# Side-chain replacements in a minibinder against cobalt-precorrin-6A reductase

The binder covers a surface of cobalt-precorrin-6A reductase, from Alphaproteobacteria, built from loops, strands and neighboring helices, where nonpolar side chains lie among basic and polar ones. The 65-residue minibinder meets it with three helices and a C-terminal loop. All structures and outcomes here are computed, and none has been confirmed by experiment.

Target sequence: MIPKILILGGTQEARHLANHAAKHGWNAEMSLAGVTPTPISVDLPVRYGGFGGADGLARFLADQQITHLVDTTHPYAARMTAHAVAASDLAQVKRLSFWRPAWQADAEDLWTEYAGLADLFVDIPDHAHLFLAAGQEGIAALPVEHKFQVTARALKAPSTEGQINFIAALPQADMEQEKQLFEELGITHLAVKNAGGTASFAKLLAARALRLPVLMLARPAPPPPPRYASLDEIITALSQAHVN

Starting binder: MSEEIFEFALEEYKEYVENSKEDDEDIREFRRLLAEGDEEGLRDILRWVLIEFKDEDDFFYTDIL

Predicted structure:
């Protein structure tokens, strides 16, 4: 059996898997959920947009004779992950789900988990200065009238949101730089998603060092097994599928 | 990617990489591309950097890539 792989992308892990697949001549295609205004460079076919739900994805898997569906979407891409589970079951396609290990609190952390953003914002005192790192979803869910100050990292802030202090900066790799930023701004609370990984973890270390409350949006339910915590495990599984 | 966004991302990620204690594949690739002066490679990797930080919900943008 020759594998035919569909990669659900949008993460660096998806990019690395796509590059691995191209380098080894694997029959693979990358799908990017949502809207990407500029094509990204990978040496594989790339498609954009949705599939029309789980049924649409199942039809795509069957029509394209996909043998392996690899879900390398972000842990918070709950709808796409649910569609991948349902569609792979319907189409009888092998599913490999990447589930990046979550950040875990240590004893010095002041984390509180919330099932939804609305409940999260209710707990923020009027005199607070919130650093909001919960993406566009967090910006959109912010109450129209709020008494606390809000800072977020962005370029070209949405025109409809006049009460957010947007700063043009990327997250920093080092805790001391994030700590200095929080101190200079007078940040008192941090709102985040539990993204996992190392790329943006420094802000949580800064919050720990400053003893800031961290309001964390709970992860969606993980997909059913099998789940893979690393790209290397997925690459190993797909490499074994190529051995006749 | 506009020239303004490229210059922003390049400046910010150079600082990120310089201060990172990680030695992952993306950081190594960026350093190589920078040393080689490979502007096309830099634009490609920086586009992915912006995508990653947006997907990790620690940086927001619209229609700029």
């Amino acid at each position: 059996m020759i594998p035919k792989i569909l990669i659900l992308g949008g993460t660096q892990e998806a990019r690395h898997l796509a590059n691995h697949a191209a380098k080894h001549g694997w029959n693979a295609e990358m799908s990017l959920a949502g809207v990407t205004p500029t094509p990204i460079s990978v040496d594989l076919p790339v498609r954009y947009g949705g599939f029309g739900g789980a049924d649409g994805l199942a039809r795509f898997l069957a029509d394209q004779q996909i043998t392996h569906l690899v879900d390398t979407t972000h842990p918070y891409a709950a709808r796409m992950t649910a569609h991948a589970v349902a569609a792979s079951d319907l189409a009888q396609v092998k599913r490999l789900s990447f589930w990046r290990p979550a950040w875990q609190a240590d004893a010095e952390d002041l984390w509180t988990e919330y099932a939804g953003l609305a409940d999260l914002f209710v707990d923020i005192p009027d005199h607070a200065h919130l650093f909001l790192a919960a993406g566009q979803e967090g910006i959109a869910a912010l109450p129209v009238e709020h008494k606390f100050q809000v800072t977020a990292r962005a370029l070209k802030a949405p025109s409809t949101e006049g009460q957010i202090n947007f700063i043009a900066a990327l997250p920093q790799a080092d805790m001391e730089q994030e700590k200095q930023l929080f101190e200079e701004l007078g940040i008192t609370h941090l709102a985040v998603k539990n993204a996992g990984g190392t790329a943006s973890f420094a802000k949580l270390l800064a919050a720990r060092a400053l003893r800031l409350p961290v309001l964390m949006l709970a992860r969606p339910a993980p997909p059913p097994p099998p789940r893979y915590a690393s790209l290397d495990e997925i690459i190993t599984a797909l490499s074994q599928a190529h051995v006749n | 990617m506009s020239e303004e966004i490229f210059e922003f991302a390049l400046e910010e990620y150079k600082e990120y990489v310089e201060n990172s204690k990680e030695d992952d594949e993306d950081i190594r690739e960026f350093r190589r591309l920078l040393a080689e002066g490979d502007e096309e490679g830099l634009r490609d990797i920086l586009r992915w950097v912006l995508i990653e930080f947006k997907d990790e919900d620690d940086f927001f943008y619209t229609d700029i890539l």

Each variant alters binder residues in the working design, the best so far, and is compared with it. Replacements carry forward only where stated.

## Phe60Thr

Phe60Thr leaves predicted affinity about level. The loop phenylalanine packs against target Gln136, Ile139, Ala154 and Pro158, whereas threonine keeps no steady contact. The pose shifts, and new contacts, including binder Tyr13 against target Leu170, may compensate.

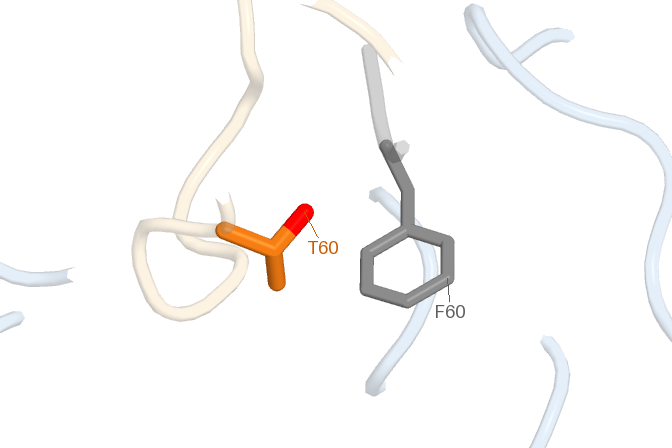
Phe60Thr, with the old binder laid onto the new pose, the old side chain gray and the new orange; target residues, blue in close-ups, are too distant to appear. In every panel, a dashed line is a polar contact in that particular model; some don't hold up in repeat predictions, and the text doesn't count them.

## Asp57Val

Asp57Val outperforms the starting binder in silico. The loop aspartate forms a salt bridge with target Lys193 and backbone hydrogen bonds with Ala134 and Gly135. Valine lies elsewhere, against target Arg153, Ala154, Leu155, Leu170 and Pro171. A small uncharged residue probably lets the loop settle on this largely nonpolar patch. This variant becomes the working design.

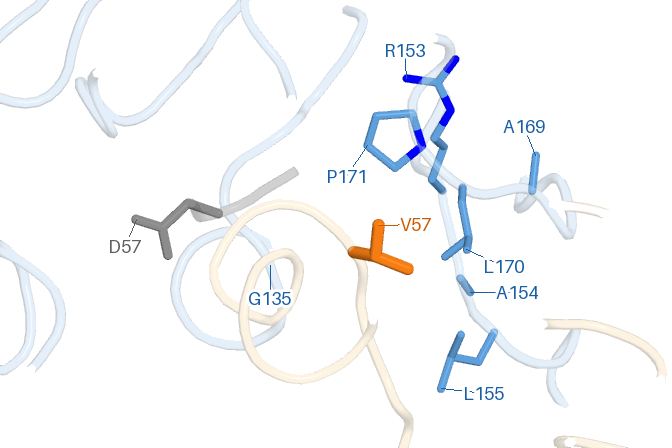
Asp57Val near target Gly135, Arg153, Leu155 and Leu170, with the old binder laid onto the new pose.

## Asp44Tyr

Asp44Tyr is expected to make little difference. In helix 3, aspartate touches target Pro39, while tyrosine reaches Arg15 and Ile40. The ring finds new partners without an evident advantage.

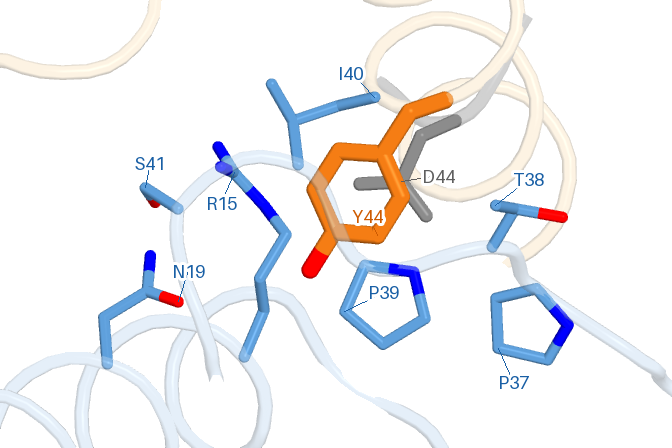
Asp44Tyr near target Arg15, Pro39 and Ile40.

## Glu15Lys

With Glu15Lys, the design is about as likely to bind, by the model. The helix 1 glutamate hydrogen-bonds to target Gln177, and lysine only grazes Gln172. That bond appears dispensable.

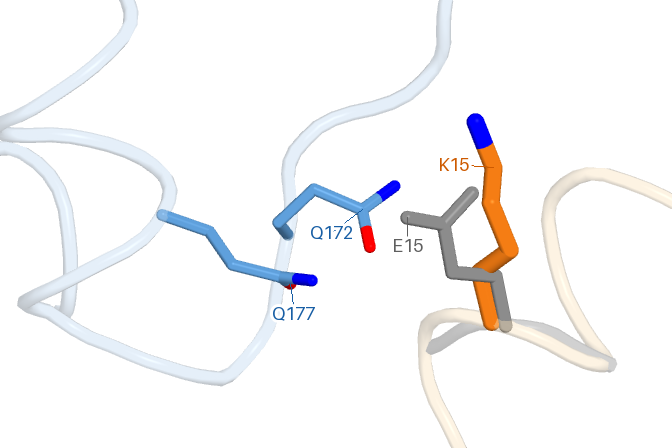
Glu15Lys beside target Gln172 and Gln177.

## Glu12Ser + Glu29Trp

Predicted affinity holds steady with Glu12Ser + Glu29Trp. In helix 1, serine loses the glutamate's hydrogen bond to the target Leu170 backbone, but still touches that residue and bonds to Gln172 through its own backbone. In helix 2, tryptophan trades a salt bridge with target Arg15 for packing against it.

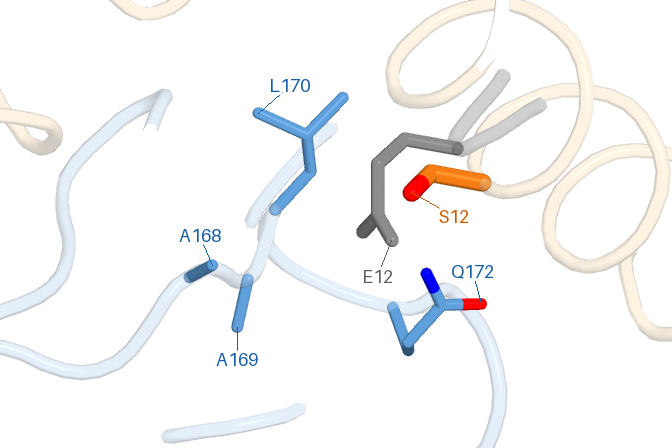
Glu12Ser beside target Leu170 and Gln172.

## Val57Phe

Val57Phe is expected to give a weaker binder. The ring meets the same target residues as valine, but binder Phe8 and Leu50 lose target Leu170, and binder Asp55 stops packing against target His74. The extra bulk may push neighboring parts of the binder away.

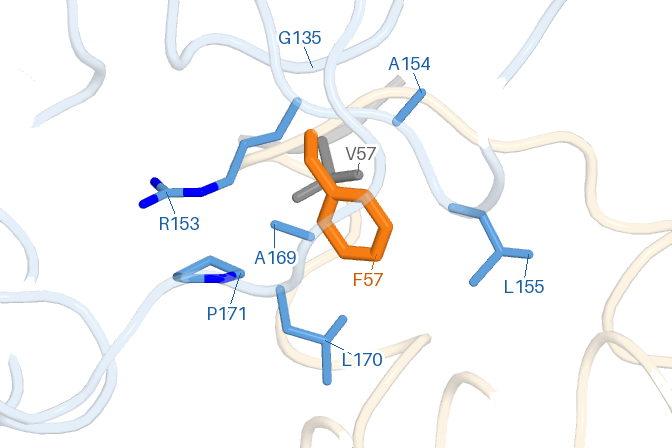
Val57Phe among target Arg153, Leu155, Leu170 and Pro171.

## Leu65Arg

Leu65Arg performs on a par with the working design in silico. The terminal leucine brushes target Val35, Thr36 and Thr38, and arginine is similarly loose near Gly34 and Val35, so neither seems to contribute much.

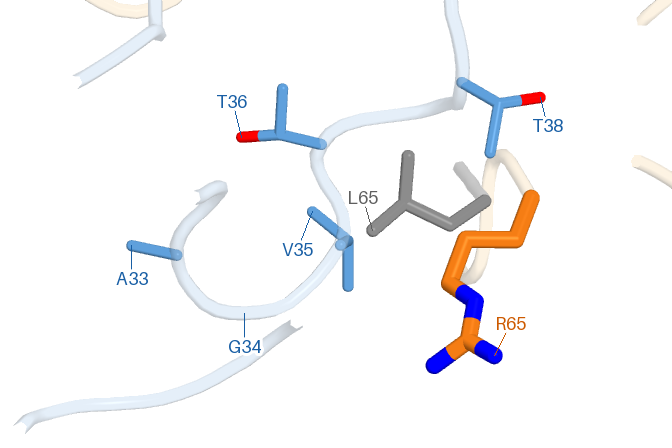
Leu65Arg near target Gly34, Val35, Thr36 and Thr38.

## Leu50His + Asp55Glu

Predicted affinity falls sharply with Leu50His + Asp55Glu. In the working design, Leu50 of helix 3 rests on target Leu155 and Leu170, while loop Asp55 bonds to target His74, Gly135 and Lys193. The variant cannot be placed reliably, so its contacts are unknown. Either a polar ring against leucines or a longer acid could be responsible.

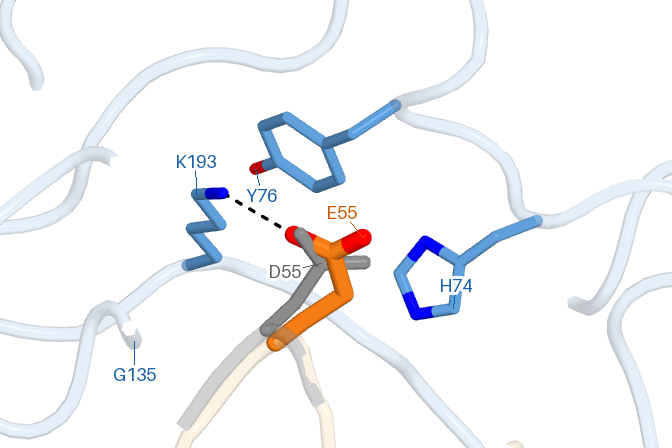
Asp55Glu near target His74, Tyr76, Gly135 and Lys193.

## Glu22Ile + Asp55Glu

Glu22Ile + Asp55Glu has no clear effect on predicted affinity. Loop Ile22 packs against target Thr198, which glutamate scarcely reaches. Glu55 loses the hydrogen bond to target His74 and nears the like-charged Glu137, but retains the Lys193 salt bridge and Gly135 backbone bond. This tolerance points to His50 as the likelier cause of the preceding loss, although neither variant isolates it.

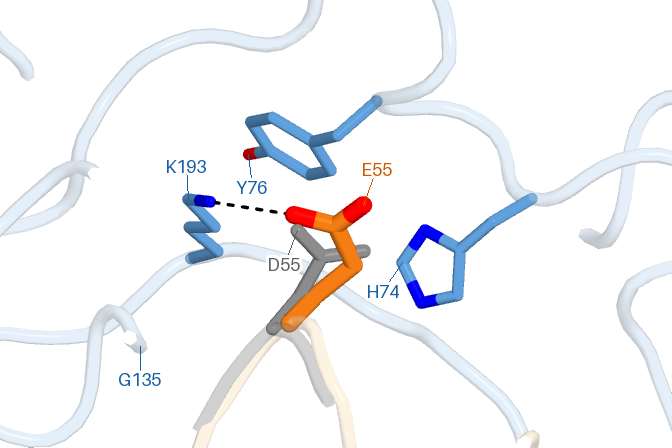
Asp55Glu beside target His74, Tyr76, Gly135 and Lys193.

## Val49Ala

Val49Ala underperforms in silico. Both side chains at this helix 3 position make only glancing contact with target Gln12, so direct contacts do not explain the result. Binder Phe8 loses target Leu170, which may reflect altered packing within the binder.

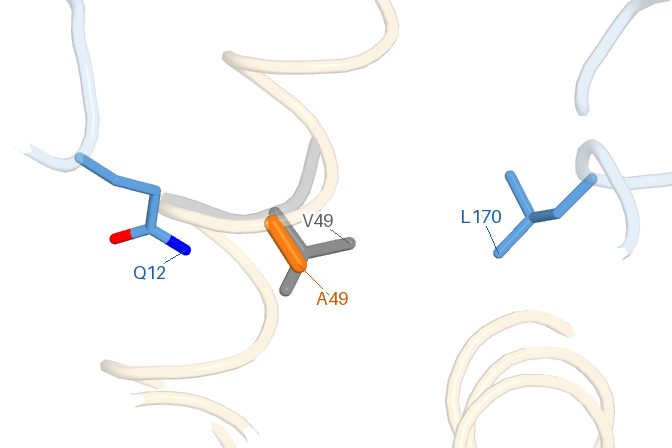
Val49Ala near target Gln12 and Leu170.

## Val57Thr + Phe59Glu

The Val57Thr + Phe59Glu variant is much less likely to bind, by the model. Threonine retains only target Ala154 and Leu155 of valine's partners. Glutamate gives up the phenylalanine's packing on target Leu155 and merely skims Gln136, Ala154 and Lys156. Binder Phe8 and Leu50 also lose target Leu170. Added polarity, especially a charge, plausibly disrupts this nonpolar cluster, but the two effects are not separated.

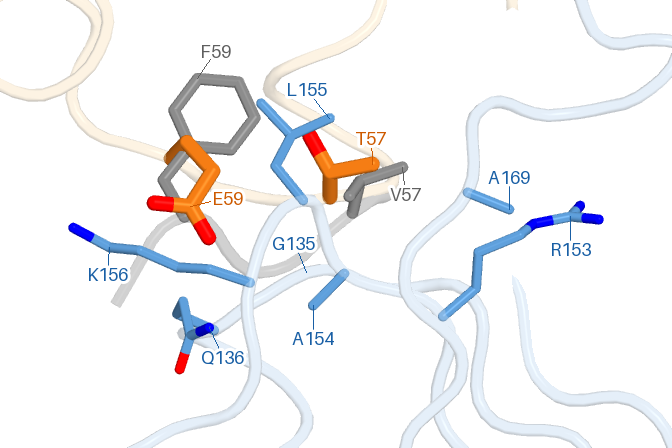
Val57Thr + Phe59Glu near target Gln136, Ala154, Leu155 and Lys156.

## Phe8Tyr + Tyr61Phe

Phe8Tyr + Tyr61Phe is expected to hurt. In helix 1, Phe8 covers target Leu155, Ala168, Ala169 and Leu170, whereas tyrosine keeps only Leu155. Loop position 61 has no lasting contact in either form. The new hydroxyl may fit the nonpolar patch poorly, though an indirect effect of Phe61 remains possible.

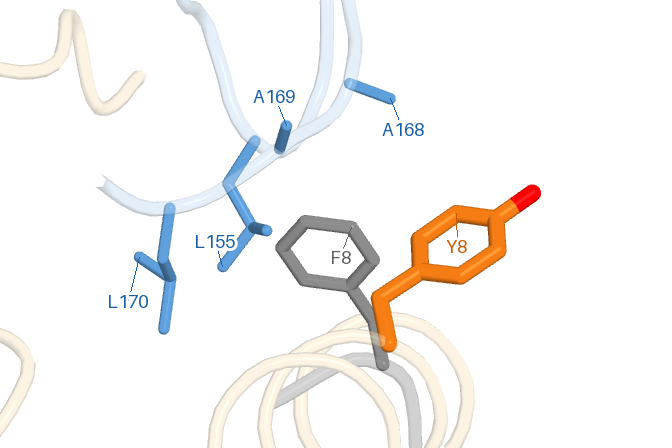
Phe8Tyr beside target Leu155, Ala168, Ala169 and Leu170.

## Phe8Val

Phe8Val neither raises nor lowers predicted affinity appreciably. Valine retains only target Ala168 of the ring's partners. Reduced coverage at position 8 is therefore unlikely, by itself, to account for the earlier losses.

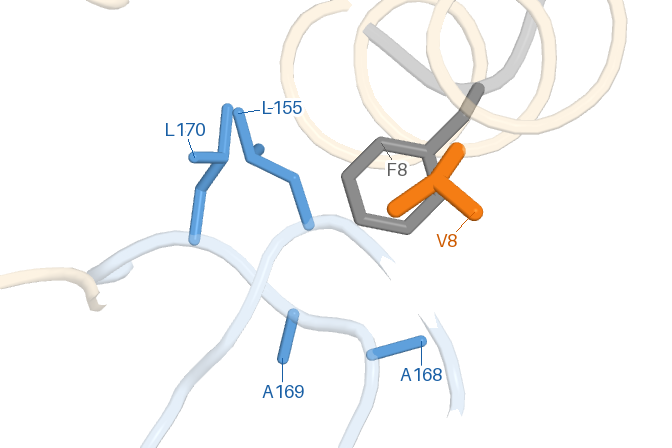
Phe8Val beside target Leu155, Ala168, Ala169 and Leu170.

## Tyr16Lys + Ile51Gln

Tyr16Lys + Ile51Gln underperforms by a wide margin in silico. Tyr16 of helix 1 packs against target Gln172, Ala173 and Ala199 and hydrogen-bonds to the Ala199 backbone; lysine hardly reaches Pro171 and Gln172. In helix 3, glutamine keeps the isoleucine's contact with target Gly10 and adds Val35, Ile40 and a bond to the Ala33 backbone. Other helix 1 contacts disappear, suggesting a lost tyrosine anchor, although Gln51 may share responsibility.

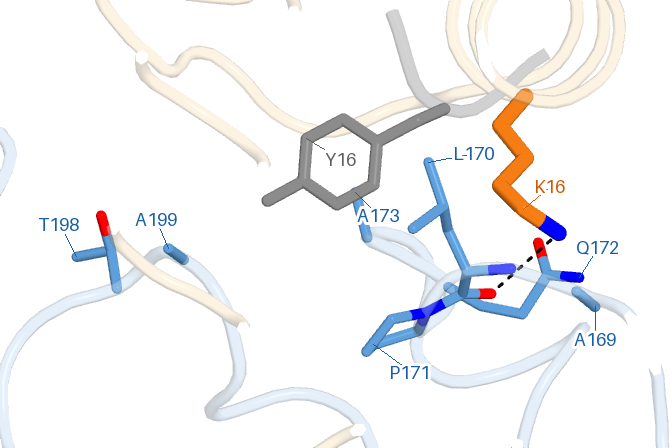
Tyr16Lys near target Pro171, Gln172, Ala173 and Ala199.

## Glu12Ser + Val57Ser

Glu12Ser + Val57Ser is expected to bind about as well as the working design. Ser12 again touches target Leu170 without the hydrogen bond. Ser57 keeps only target Arg153, while binder Phe59 gains Ala154 and Leu170 on the target. The ring may fill in for valine, which would also help explain why a polar residue 57 fares so differently beside Glu59.

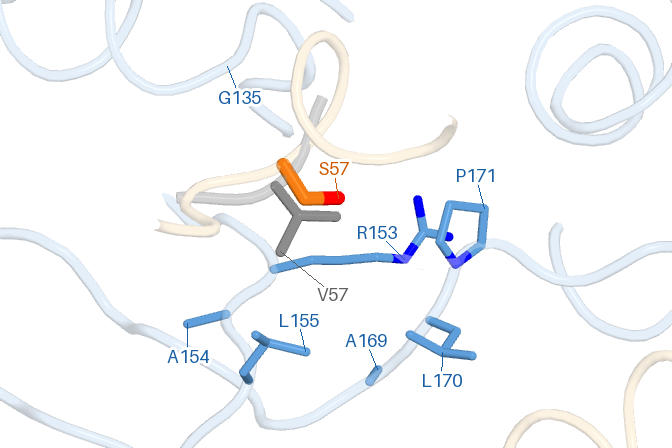
Val57Ser near target Arg153, Ala154, Leu155 and Leu170.

## Trp48Asn + Phe60Met

Predicted affinity is essentially unchanged by Trp48Asn + Phe60Met. In helix 3, tryptophan spans target Thr11, Arg15, Met30 and Leu32, while asparagine retains only Arg15. Methionine leaves the phenylalanine's site on target Ala154, Pro158 and Phe166 and just brushes Gln136. New contacts, such as binder Asp26 with target Gln12, may offset these losses.

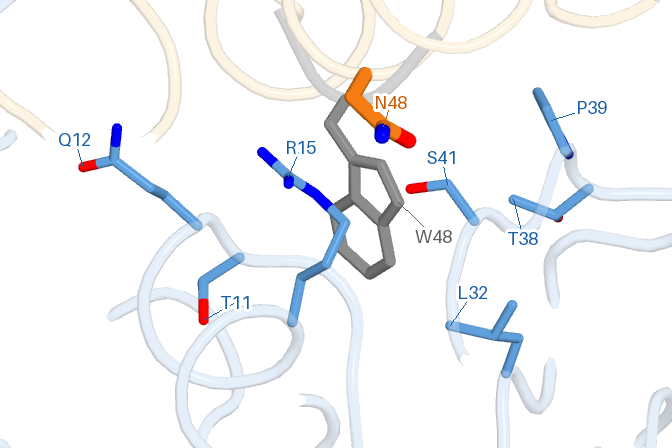
Trp48Asn near target Thr11, Arg15 and Leu32.

## Phe8Leu + Glu56Asp

Predicted affinity rises with Phe8Leu + Glu56Asp. Leucine keeps target Leu155 and Ala168, giving up Ala169 and Leu170. In the loop, aspartate loses the glutamate's hydrogen bond to target Ser200 but preserves the Gly135 backbone bond and Lys203 salt bridge. It adds a salt bridge to target Arg153 and packing on Ala133 and Pro171. The shorter acid may sit better between the basic residues, though its share of the gain is unknown. Both replacements enter the working design.

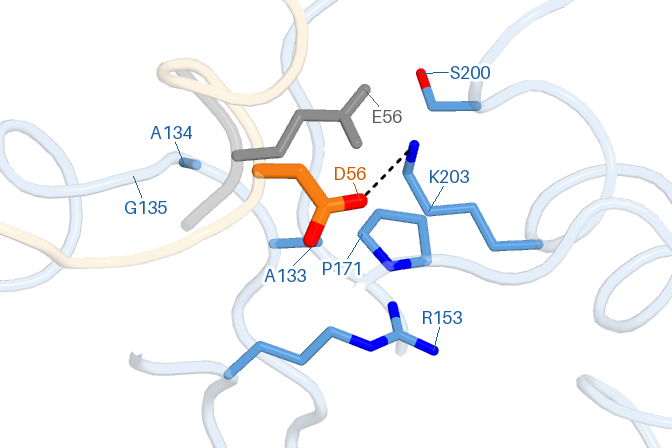
Glu56Asp among target Gly135, Arg153, Ser200 and Lys203.

## Glu15Asn + Asp58Ser

Glu15Asn + Asp58Ser is expected to give a stronger binder. Asparagine keeps the hydrogen bond to target Gln177 and adds another to Gln172. Loop Ser58 preserves the backbone pairing with target Arg153 and Leu155, loses packing on Ile139 and gains a hydrogen bond to Gln136. Neutral groups that both donate and accept hydrogen bonds plausibly suit these glutamines, but neither replacement can be credited alone. Both carry forward.

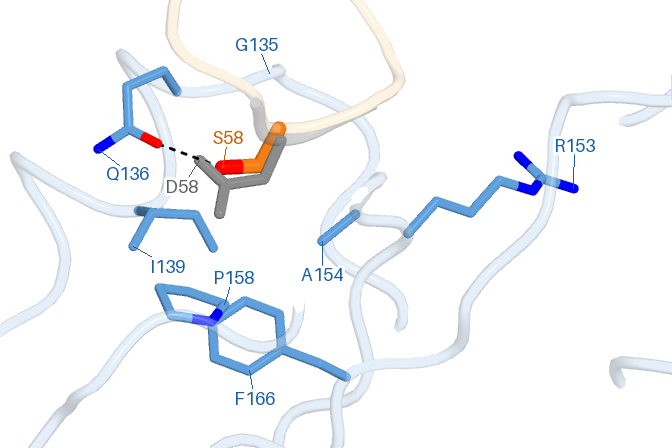
Asp58Ser near target Gln136, Ile139, Arg153 and Ala154.

## Phe8Leu + Glu15Asn + Glu56Asp + Asp57Val + Asp58Ser

This combination is the best design overall. It far outperforms the starting binder in silico, and its interface is predicted with confidence.

Final binder: MSEEIFELALEEYKNYVENSKEDDEDIREFRRLLAEGDEEGLRDILRWVLIEFKDDVSFFYTDIL

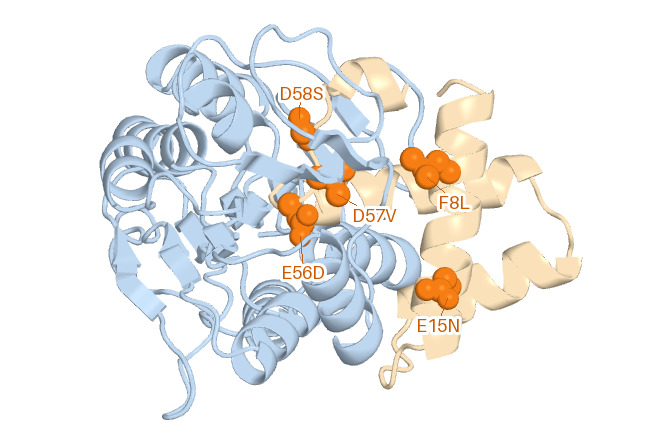
The final complex, with the target pale blue, the binder pale orange and side chains that differ from the start as orange spheres.

## What the target wants from a binder

The predictions favor nonpolar cover over target Leu155 and Leu170, supplied by binder Leu8, Leu50, Phe53, Val57 and Phe59. Position 57 suits a small uncharged residue, and position 8 accepts aliphatic side chains. Tyr16, against target Ala199, and Val49 also appear worth retaining.

Charge is favored where it has a partner: an acid at binder position 55 for target Lys193, and aspartate at 56 for target Arg153 and Lys203. The best design places neutral hydrogen-bonding residues at 15 and 58, facing target glutamines, and pairs its loop backbone with target Gly135, Arg153 and Leu155. Binder positions 12, 22, 29, 44, 48, 60 and 65 tolerate the replacements tried.

The predictions disfavor aspartate or a bulky ring at 57 and alanine at 49. Less certainly, because each comes with a second replacement, they argue against histidine at 50, glutamate at 59, tyrosine at 8 and lysine at 16.